Nanobody side-chain swaps against a Gemella DUF739 family protein

The target was a DUF739 family protein from Gemella: MKKIEFDYSKLKGRIKEKNLTLYEFSNLANIGRTALYAKLERNGEFTESEMFRICEVLDIPLKDVSSYFFTKVVR

The starting nanobody, numbered sequentially along its chain, was: QVQLQESGGGLVQAGGSLRLSCVASGRHPRIPFAVWFRQAPGKERKFVAAILRTLTEYAESVKGRFTISRDNAKNTVHLQMNSLKPEDTAVYYCHSVFASLRLGYWGKGTQVTVSS

This is the structural model for those sequences.
Amino acid sequence: MKKIEFDYSKLKGRIKEKNLTLYEFSNLANIGRTALYAKLERNGEFTESEMFRICEVLDIPLKDVSSYFFTKVVR
Amino acid sequence: QVQLQESGGGLVQAGGSLRLSCVASGRHPRIPFAVWFRQAPGKERKFVAAILRTLTEYAESVKGRFTISRDNAKNTVHLQMNSLKPEDTAVYYCHSVFASLRLGYWGKGTQVTVSS
């Protein structure tokens, strides 16, 4: 059975769109750099509190939360 | 196995109110994020309202009339719909994700019909 993978490309693009380095973003989101990298690049998960903070930091509309955090990789 | 169940739909006259509920059945993880969408026959599914913790967001067409809320004790999300109009007629779907399952879930839908 295939493991579900999440595509964080839209989230990474939003960080760049806001002119934030990953370091700056990790500080604003209160997520350690190593943990943030693992989540973004190694199919990690964000907690409810992390998603809440990230939406505030990046001005993400709630209607778009699924596209930023829960987009499946489909082949 | 987790399933989402919508309830509270029905037939109501214009100007009336309905309260929709969305509950996870089976295993009951917390609902961290929920969205209500609606779909009229032959139309695309449209955003209605969303909630994440204390943040709420509404489609412009329902702002001021609909209120989304979450009851953490019952693991339930509600959509209070006031001042209903015939244009609100649709099947209403609850969408949520359970982070511990890494899956997004949709309910089966509940019909709301607003007569003039």

All structures, and all verdicts on whether a swap strengthened, weakened or maintained binding, were computed rather than measured.

The first step was Tyr58Phe in the binder's CDR2. The starting design had no reliable placement on the target, so the contacts of its residues were unknown. Predicted binding was essentially unchanged, and the swap was not kept. Phe58 made no consistent contact, which suggested that the position mattered little here.

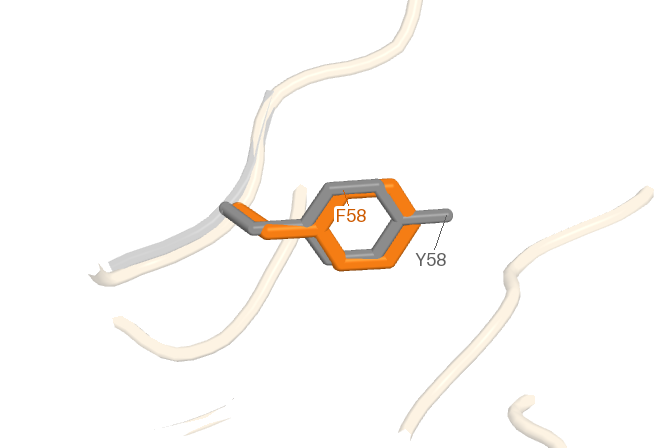
Tyr58Phe, with the old side chain gray and the new one orange; target residues, blue in the close-ups, are too distant to appear here. Here and below, any dashes link polar atoms that lie close in one sampled model; a bond that most other predictions lack is treated as absent in the text.

The next step paired Leu52Gly with Thr54Ser, at two CDR2 positions with no known partners. Computed binding went down. The variant also lacked a dependable pose, leaving the cause open, though glycine may have loosened the loop.

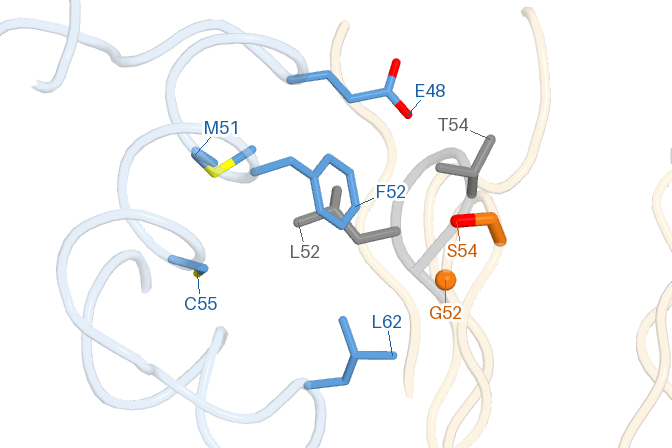
Leu52Gly and Thr54Ser, with target Glu48, Met51, Phe52, Cys55 and Leu62.

Phe33Asn, again made on the starting design, exchanged an aromatic ring in CDR1 for a small amide. The predicted effect was negative. No contacts could be assigned, but the loss of hydrophobic surface was a possible cause.

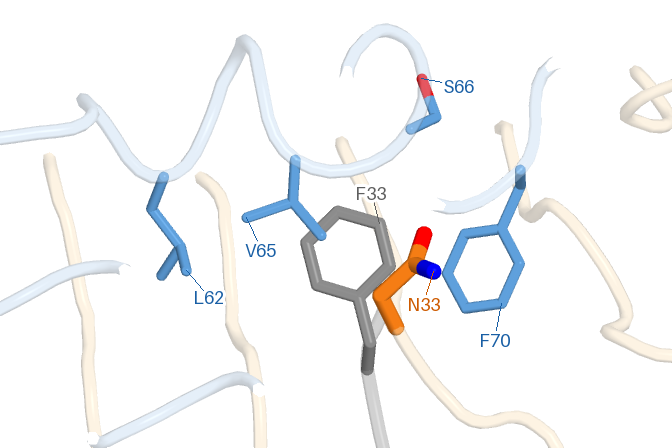
Phe33Asn, with target Leu62, Val65, Ser66 and Phe70.

Ala50Ser in CDR2 came together with Ser100Val in CDR3, adding a hydroxyl to one loop and removing one from the other. The pair was predicted to destabilize the complex. The binder's position remained uncertain, and neither swap could be singled out.

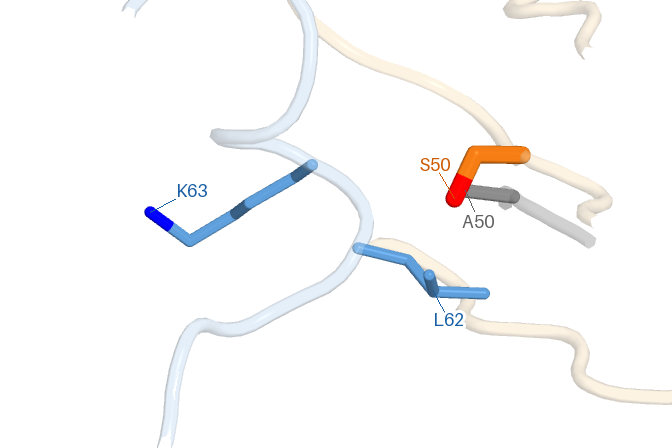
Ala50Ser, with target Leu62 and Lys63.

Leu55Trp and Glu57Val gave CDR2 a bulky ring and took away a negative charge. Predicted binding was weaker than for the starting design. There was no trustworthy interface from which to read a reason.

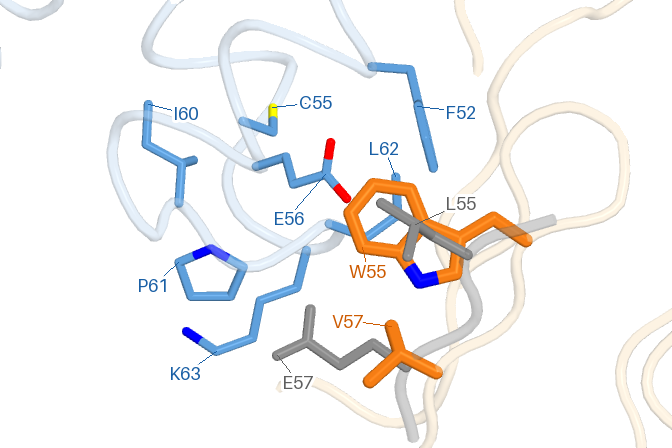
Leu55Trp and Glu57Val, with target residues including Phe52, Ile60, Pro61 and Leu62.

Thr56Trp replaced a small polar CDR2 residue, also without known contacts, with the largest aromatic one. Computed binding fell. The model again found no settled arrangement, so a penalty for bulk was only a guess.

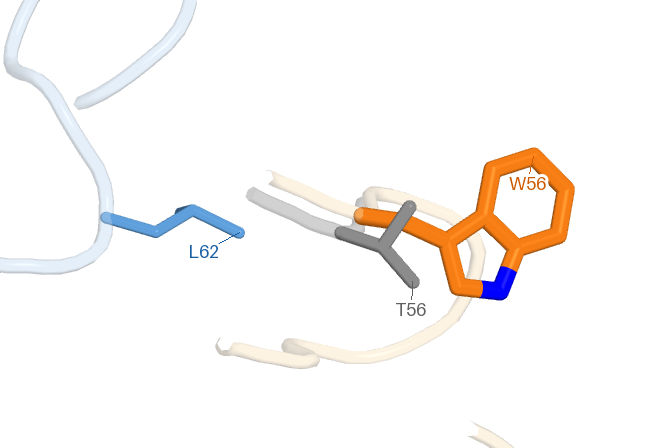
Thr56Trp, with target Leu62.

Leu52Ala and Leu55Ile shortened one CDR2 leucine of the starting design and moved the branch point of another. The effect on predicted binding was negative, and the pose stayed unresolved. Both steps that shrank binder position 52 had now fared worse, hinting that size was useful there, although each included a second swap.

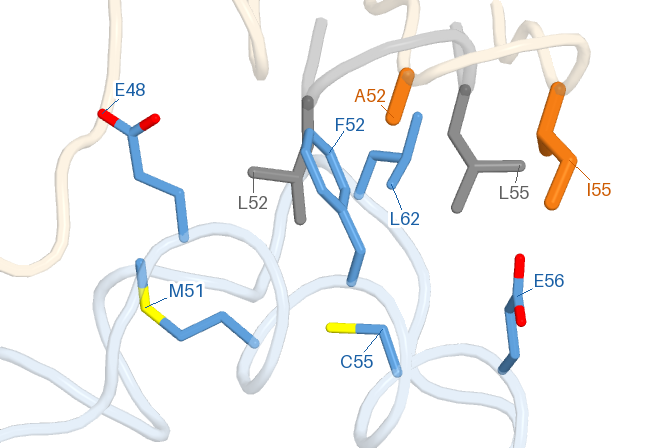
Leu52Ala and Leu55Ile, with target residues including Met51, Phe52 and Leu62.

Pro32Ile in CDR1 and Gly104Gln in CDR3 changed two more residues whose partners were unknown. Predicted binding was stronger, and this variant became the best design so far. It had a defined pose, in which both new side chains lay against target Phe70 and Gln104 hydrogen-bonded to that residue's backbone. Covering the ring while satisfying a nearby backbone group probably helped to locate the binder, but the credit belonged to the pair.

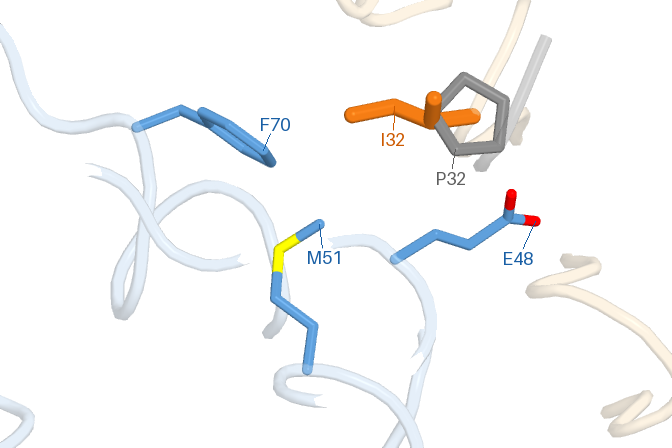
Pro32Ile, with target Glu48, Met51 and Phe70.

Leu55Arg altered a CDR2 residue that rested against target Phe52 and Leu62. The swap was predicted to stabilize the complex and was carried forward. Arg55 retained both contacts and added a hydrogen bond to the backbone of target Ile60. Its long stem apparently stood in for leucine while its tip reached a polar partner. Elsewhere, binder Phe33 lost touch with target Leu62 and binder Leu52 with target Met51, while binder Arg53 traded its hydrogen bond to target Ser49 for simple contact.

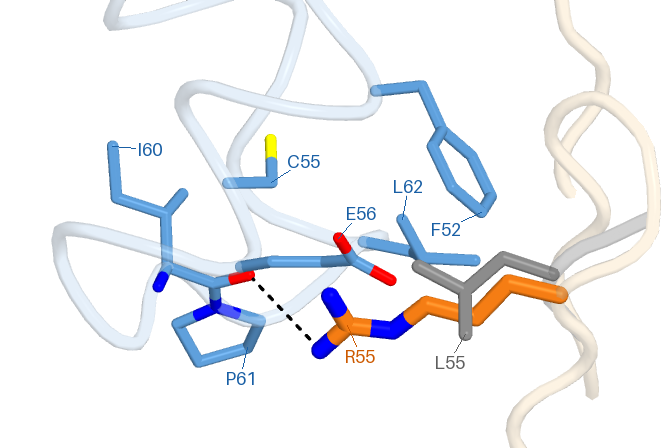
Leu55Arg, with target residues including Phe52, Ile60 and Leu62.

Glu57Val replaced a CDR2 glutamate that touched target Pro61 and Leu62 and hydrogen-bonded to the Leu62 backbone. Computed binding went down sharply from the Arg55 design. The binder could no longer be placed reliably. Valine's side chain cannot accept a bond from a backbone amide, so a polar anchor had probably been lost.

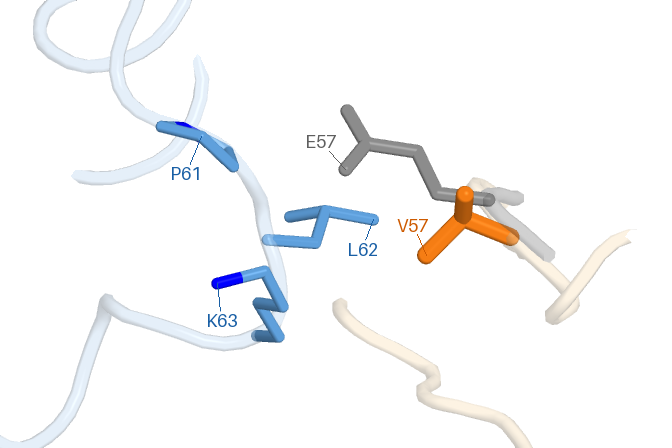
Glu57Val, with target Pro61, Leu62 and Lys63.

Arg55Val put a short, branched residue where arginine had contacted target Phe52, Leu62 and the Ile60 backbone. Predicted binding weakened. Val55 still met both hydrophobic residues but made no bond to Ile60, and binder Arg53 lost contact with target Phe52. Gains elsewhere, including hydrogen bonds to target Ser49 and the Lys63 backbone, apparently did not compensate.

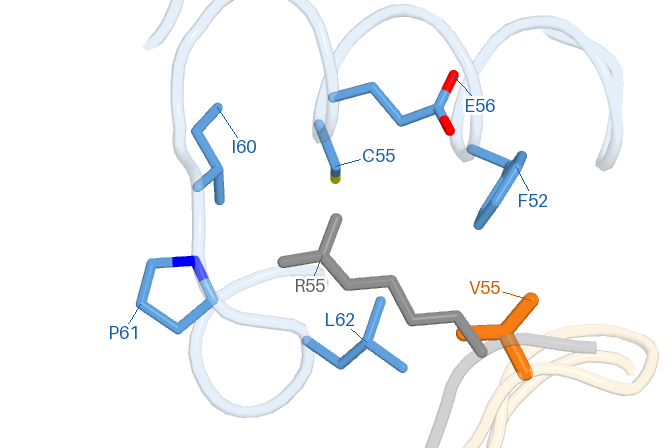
Arg55Val, with target residues including Phe52, Ile60 and Leu62.

Arg55Lys and Glu57Leu changed both CDR2 residues that bonded to the target backbone, at Ile60 and Leu62 respectively. The predicted effect was strongly negative, and no clear pose survived. The result resembled that of Glu57Val, so a nonpolar residue at 57 may have been enough to explain it. Lysine's own effect was not isolated.

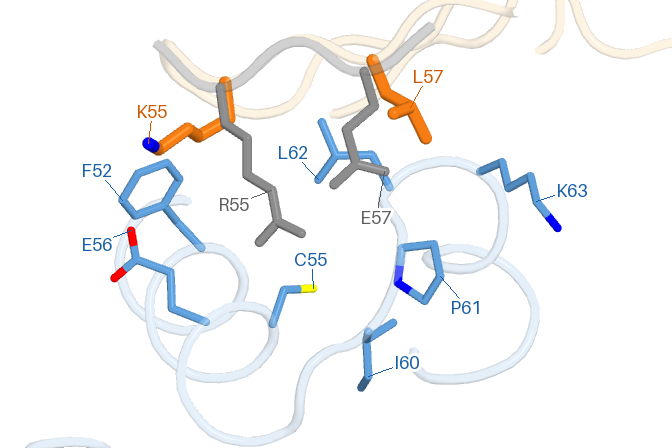
Arg55Lys and Glu57Leu, with target residues including Phe52, Ile60, Pro61 and Leu62.

The following step combined Val35Tyr in CDR1 with Arg102Leu in CDR3. Val35 only grazed target Leu62, whereas Arg102 lay against target Phe6 and Glu45, formed a salt bridge with Glu45 and hydrogen-bonded to the Phe46 backbone. Predicted binding was far weaker, and the binder's placement became uncertain. Leucine could reproduce neither polar interaction, and tyrosine may have crowded the interface, but the two effects could not be separated.

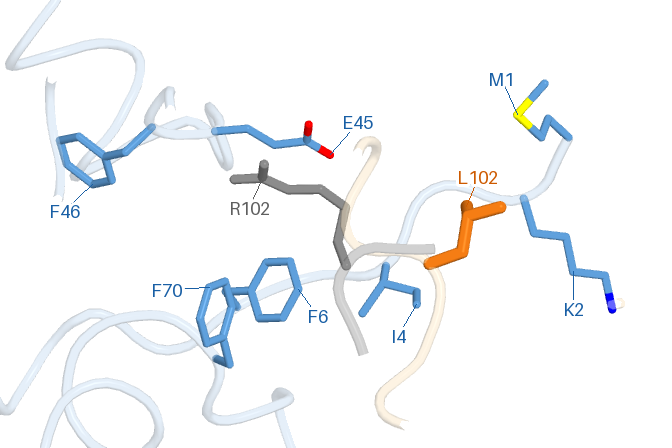
Arg102Leu, with target residues including Ile4, Phe6, Glu45, Phe46 and Phe70.

Glu57Phe put an aromatic ring in place of the glutamate beside target Pro61 and Leu62. It was predicted to destabilize the complex greatly. As with valine and leucine there, no dependable pose emerged, suggesting that hydrophobic surface was a poor match for this stretch of target backbone.

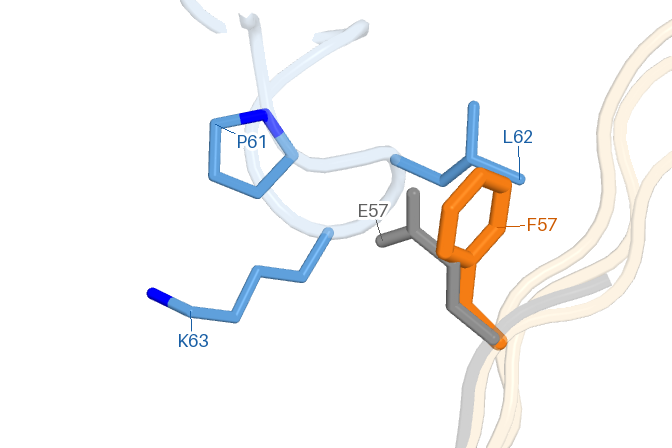
Glu57Phe, laid onto the earlier design's pose, with target Pro61, Leu62 and Lys63.

Arg55Pro and Glu57Ser placed smaller residues at the two positions bonded to the backbone of target Ile60 and Leu62. Computed binding went down. Pro55 touched only target Phe52 and Ser57 only Leu62, and both hydrogen bonds disappeared, as did a salt bridge from binder Arg70 to target Glu48. Still, a pose persisted and the setback was milder than with nonpolar residues at 57, so a small polar side chain may have been easier to accommodate.

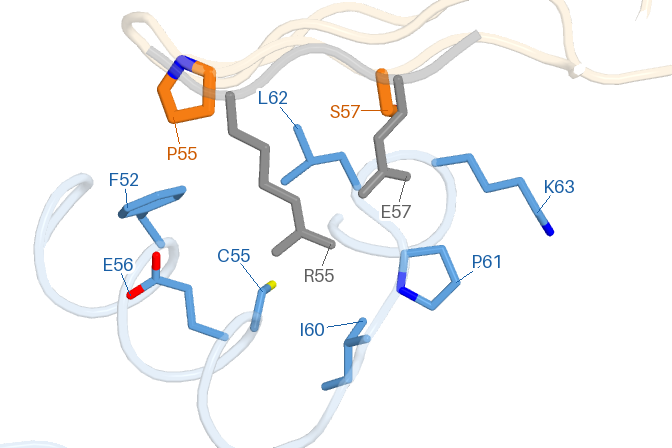
Arg55Pro and Glu57Ser, with target residues including Phe52, Ile60, Pro61 and Leu62.

Phe33Met exchanged the CDR1 ring next to target Val65 for a flexible chain. The predicted effect was negative. Met33 still touched Val65, while binder Leu52 regained target Met51 and binder Gln104 lost target Ser66. These contacts did not clearly explain the result, though the earlier asparagine variant also pointed to a preference for the ring.

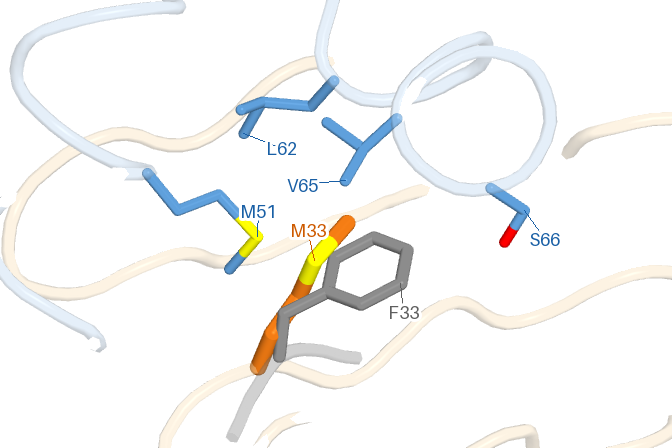
Phe33Met, with target Met51, Leu62, Val65 and Ser66.

His95Thr changed a CDR3 residue that hydrogen-bonded to target Ser66. Predicted binding was weaker than for the best design so far. Thr95 made no lasting contact, and binder Gln104 lost both its contact with Ser66 and its bond to the target Phe70 backbone. Threonine was probably too short to reach, and histidine may also have helped to position Gln104.

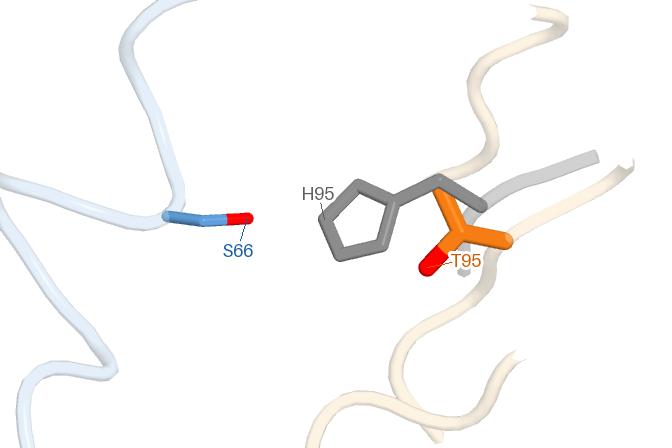
His95Thr, with target Ser66.

Leu52Phe enlarged a CDR2 side chain that sat against target Phe52 and Leu62. Computed binding went up markedly, making this the best design so far. The new ring kept both partners and also reached target Met51, probably filling the hydrophobic patch more completely. Binder Ile32 picked up contact with target Phe70, Val35 met target Lys63, and Arg53 recovered its hydrogen bond to target Ser49. Binder Arg53 and Arg70 both lost their interactions with target Glu48.

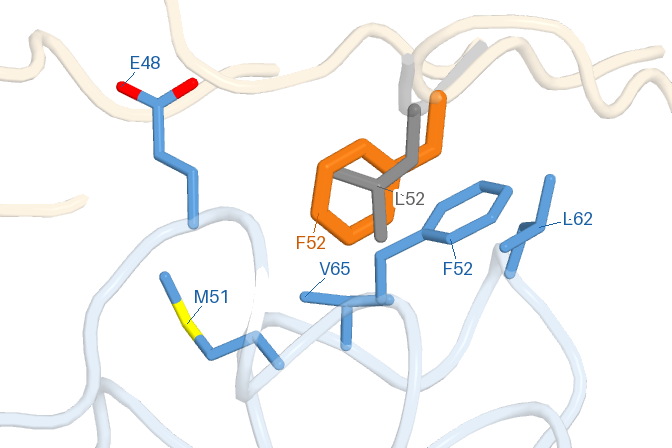
Binder swap Leu52Phe, with target Glu48, Met51, Phe52, Leu62 and Val65.

Arg55Tyr, made on that design, replaced the arginine that touched target Phe52 and Leu62 and bonded to the Ile60 backbone. The swap was predicted to destabilize the complex and was dropped. Tyr55 retained only the contact with target Phe52, although binder Glu57 gained one with target Pro61. Like leucine and valine, tyrosine missed the backbone bond, the likeliest source of arginine's advantage.

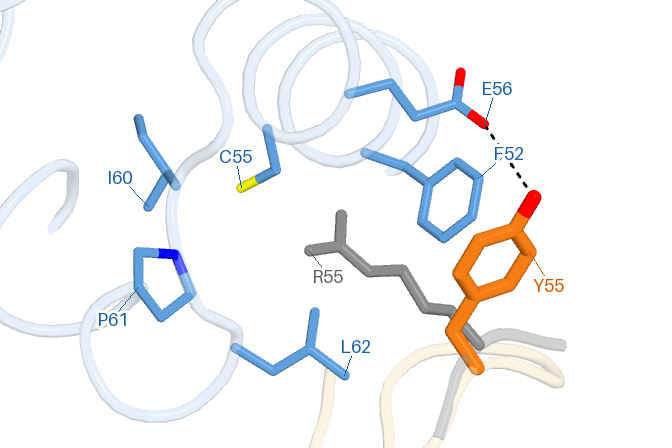
Arg55Tyr, with target residues including Phe52, Ile60, Pro61 and Leu62.

The best design overall carried Pro32Ile, Leu52Phe, Leu55Arg and Gly104Gln. It had a confidently modelled interface and far stronger predicted binding than the start. Its sequence was: QVQLQESGGGLVQAGGSLRLSCVASGRHPRIIFAVWFRQAPGKERKFVAAIFRTRTEYAESVKGRFTISRDNAKNTVHLQMNSLKPEDTAVYYCHSVFASLRLQYWGKGTQVTVSS

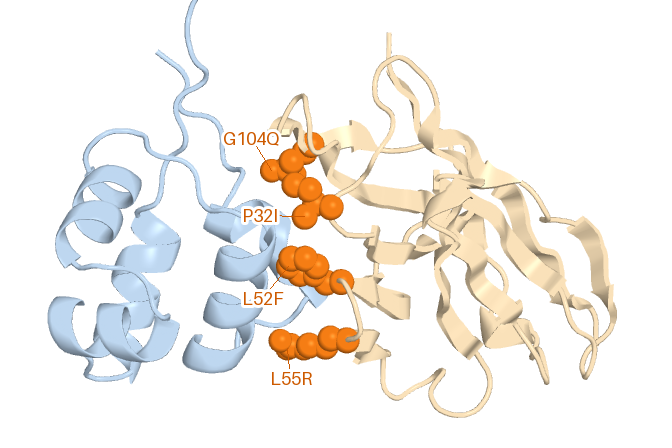
The final complex, with the target pale blue, the binder pale orange and the side chains that differ from the start as orange spheres.

The predictions favored hydrophobic cover over two neighboring target patches. Met51, Phe52 and Leu62 were best served by phenylalanine at binder position 52. Around target Val65 and Phe70, the preferred design kept binder Phe33 and added Ile32 and Gln104, whose benefit was seen only as a pair.

Around this core, the predictions favored polar side chains able to reach specific partners: binder Arg55 for the target Ile60 backbone, Glu57 for the Leu62 backbone and His95 for Ser66. Binder Arg102 probably served similarly at target Glu45 and Phe46, though it was never changed alone. The changes most disfavored were nonpolar residues at binder position 57 and the combination of Val35Tyr with Arg102Leu. The predictions also argued against removing the ring at 33, shortening 95, giving up the backbone bond at 55 and, less certainly, shrinking 52.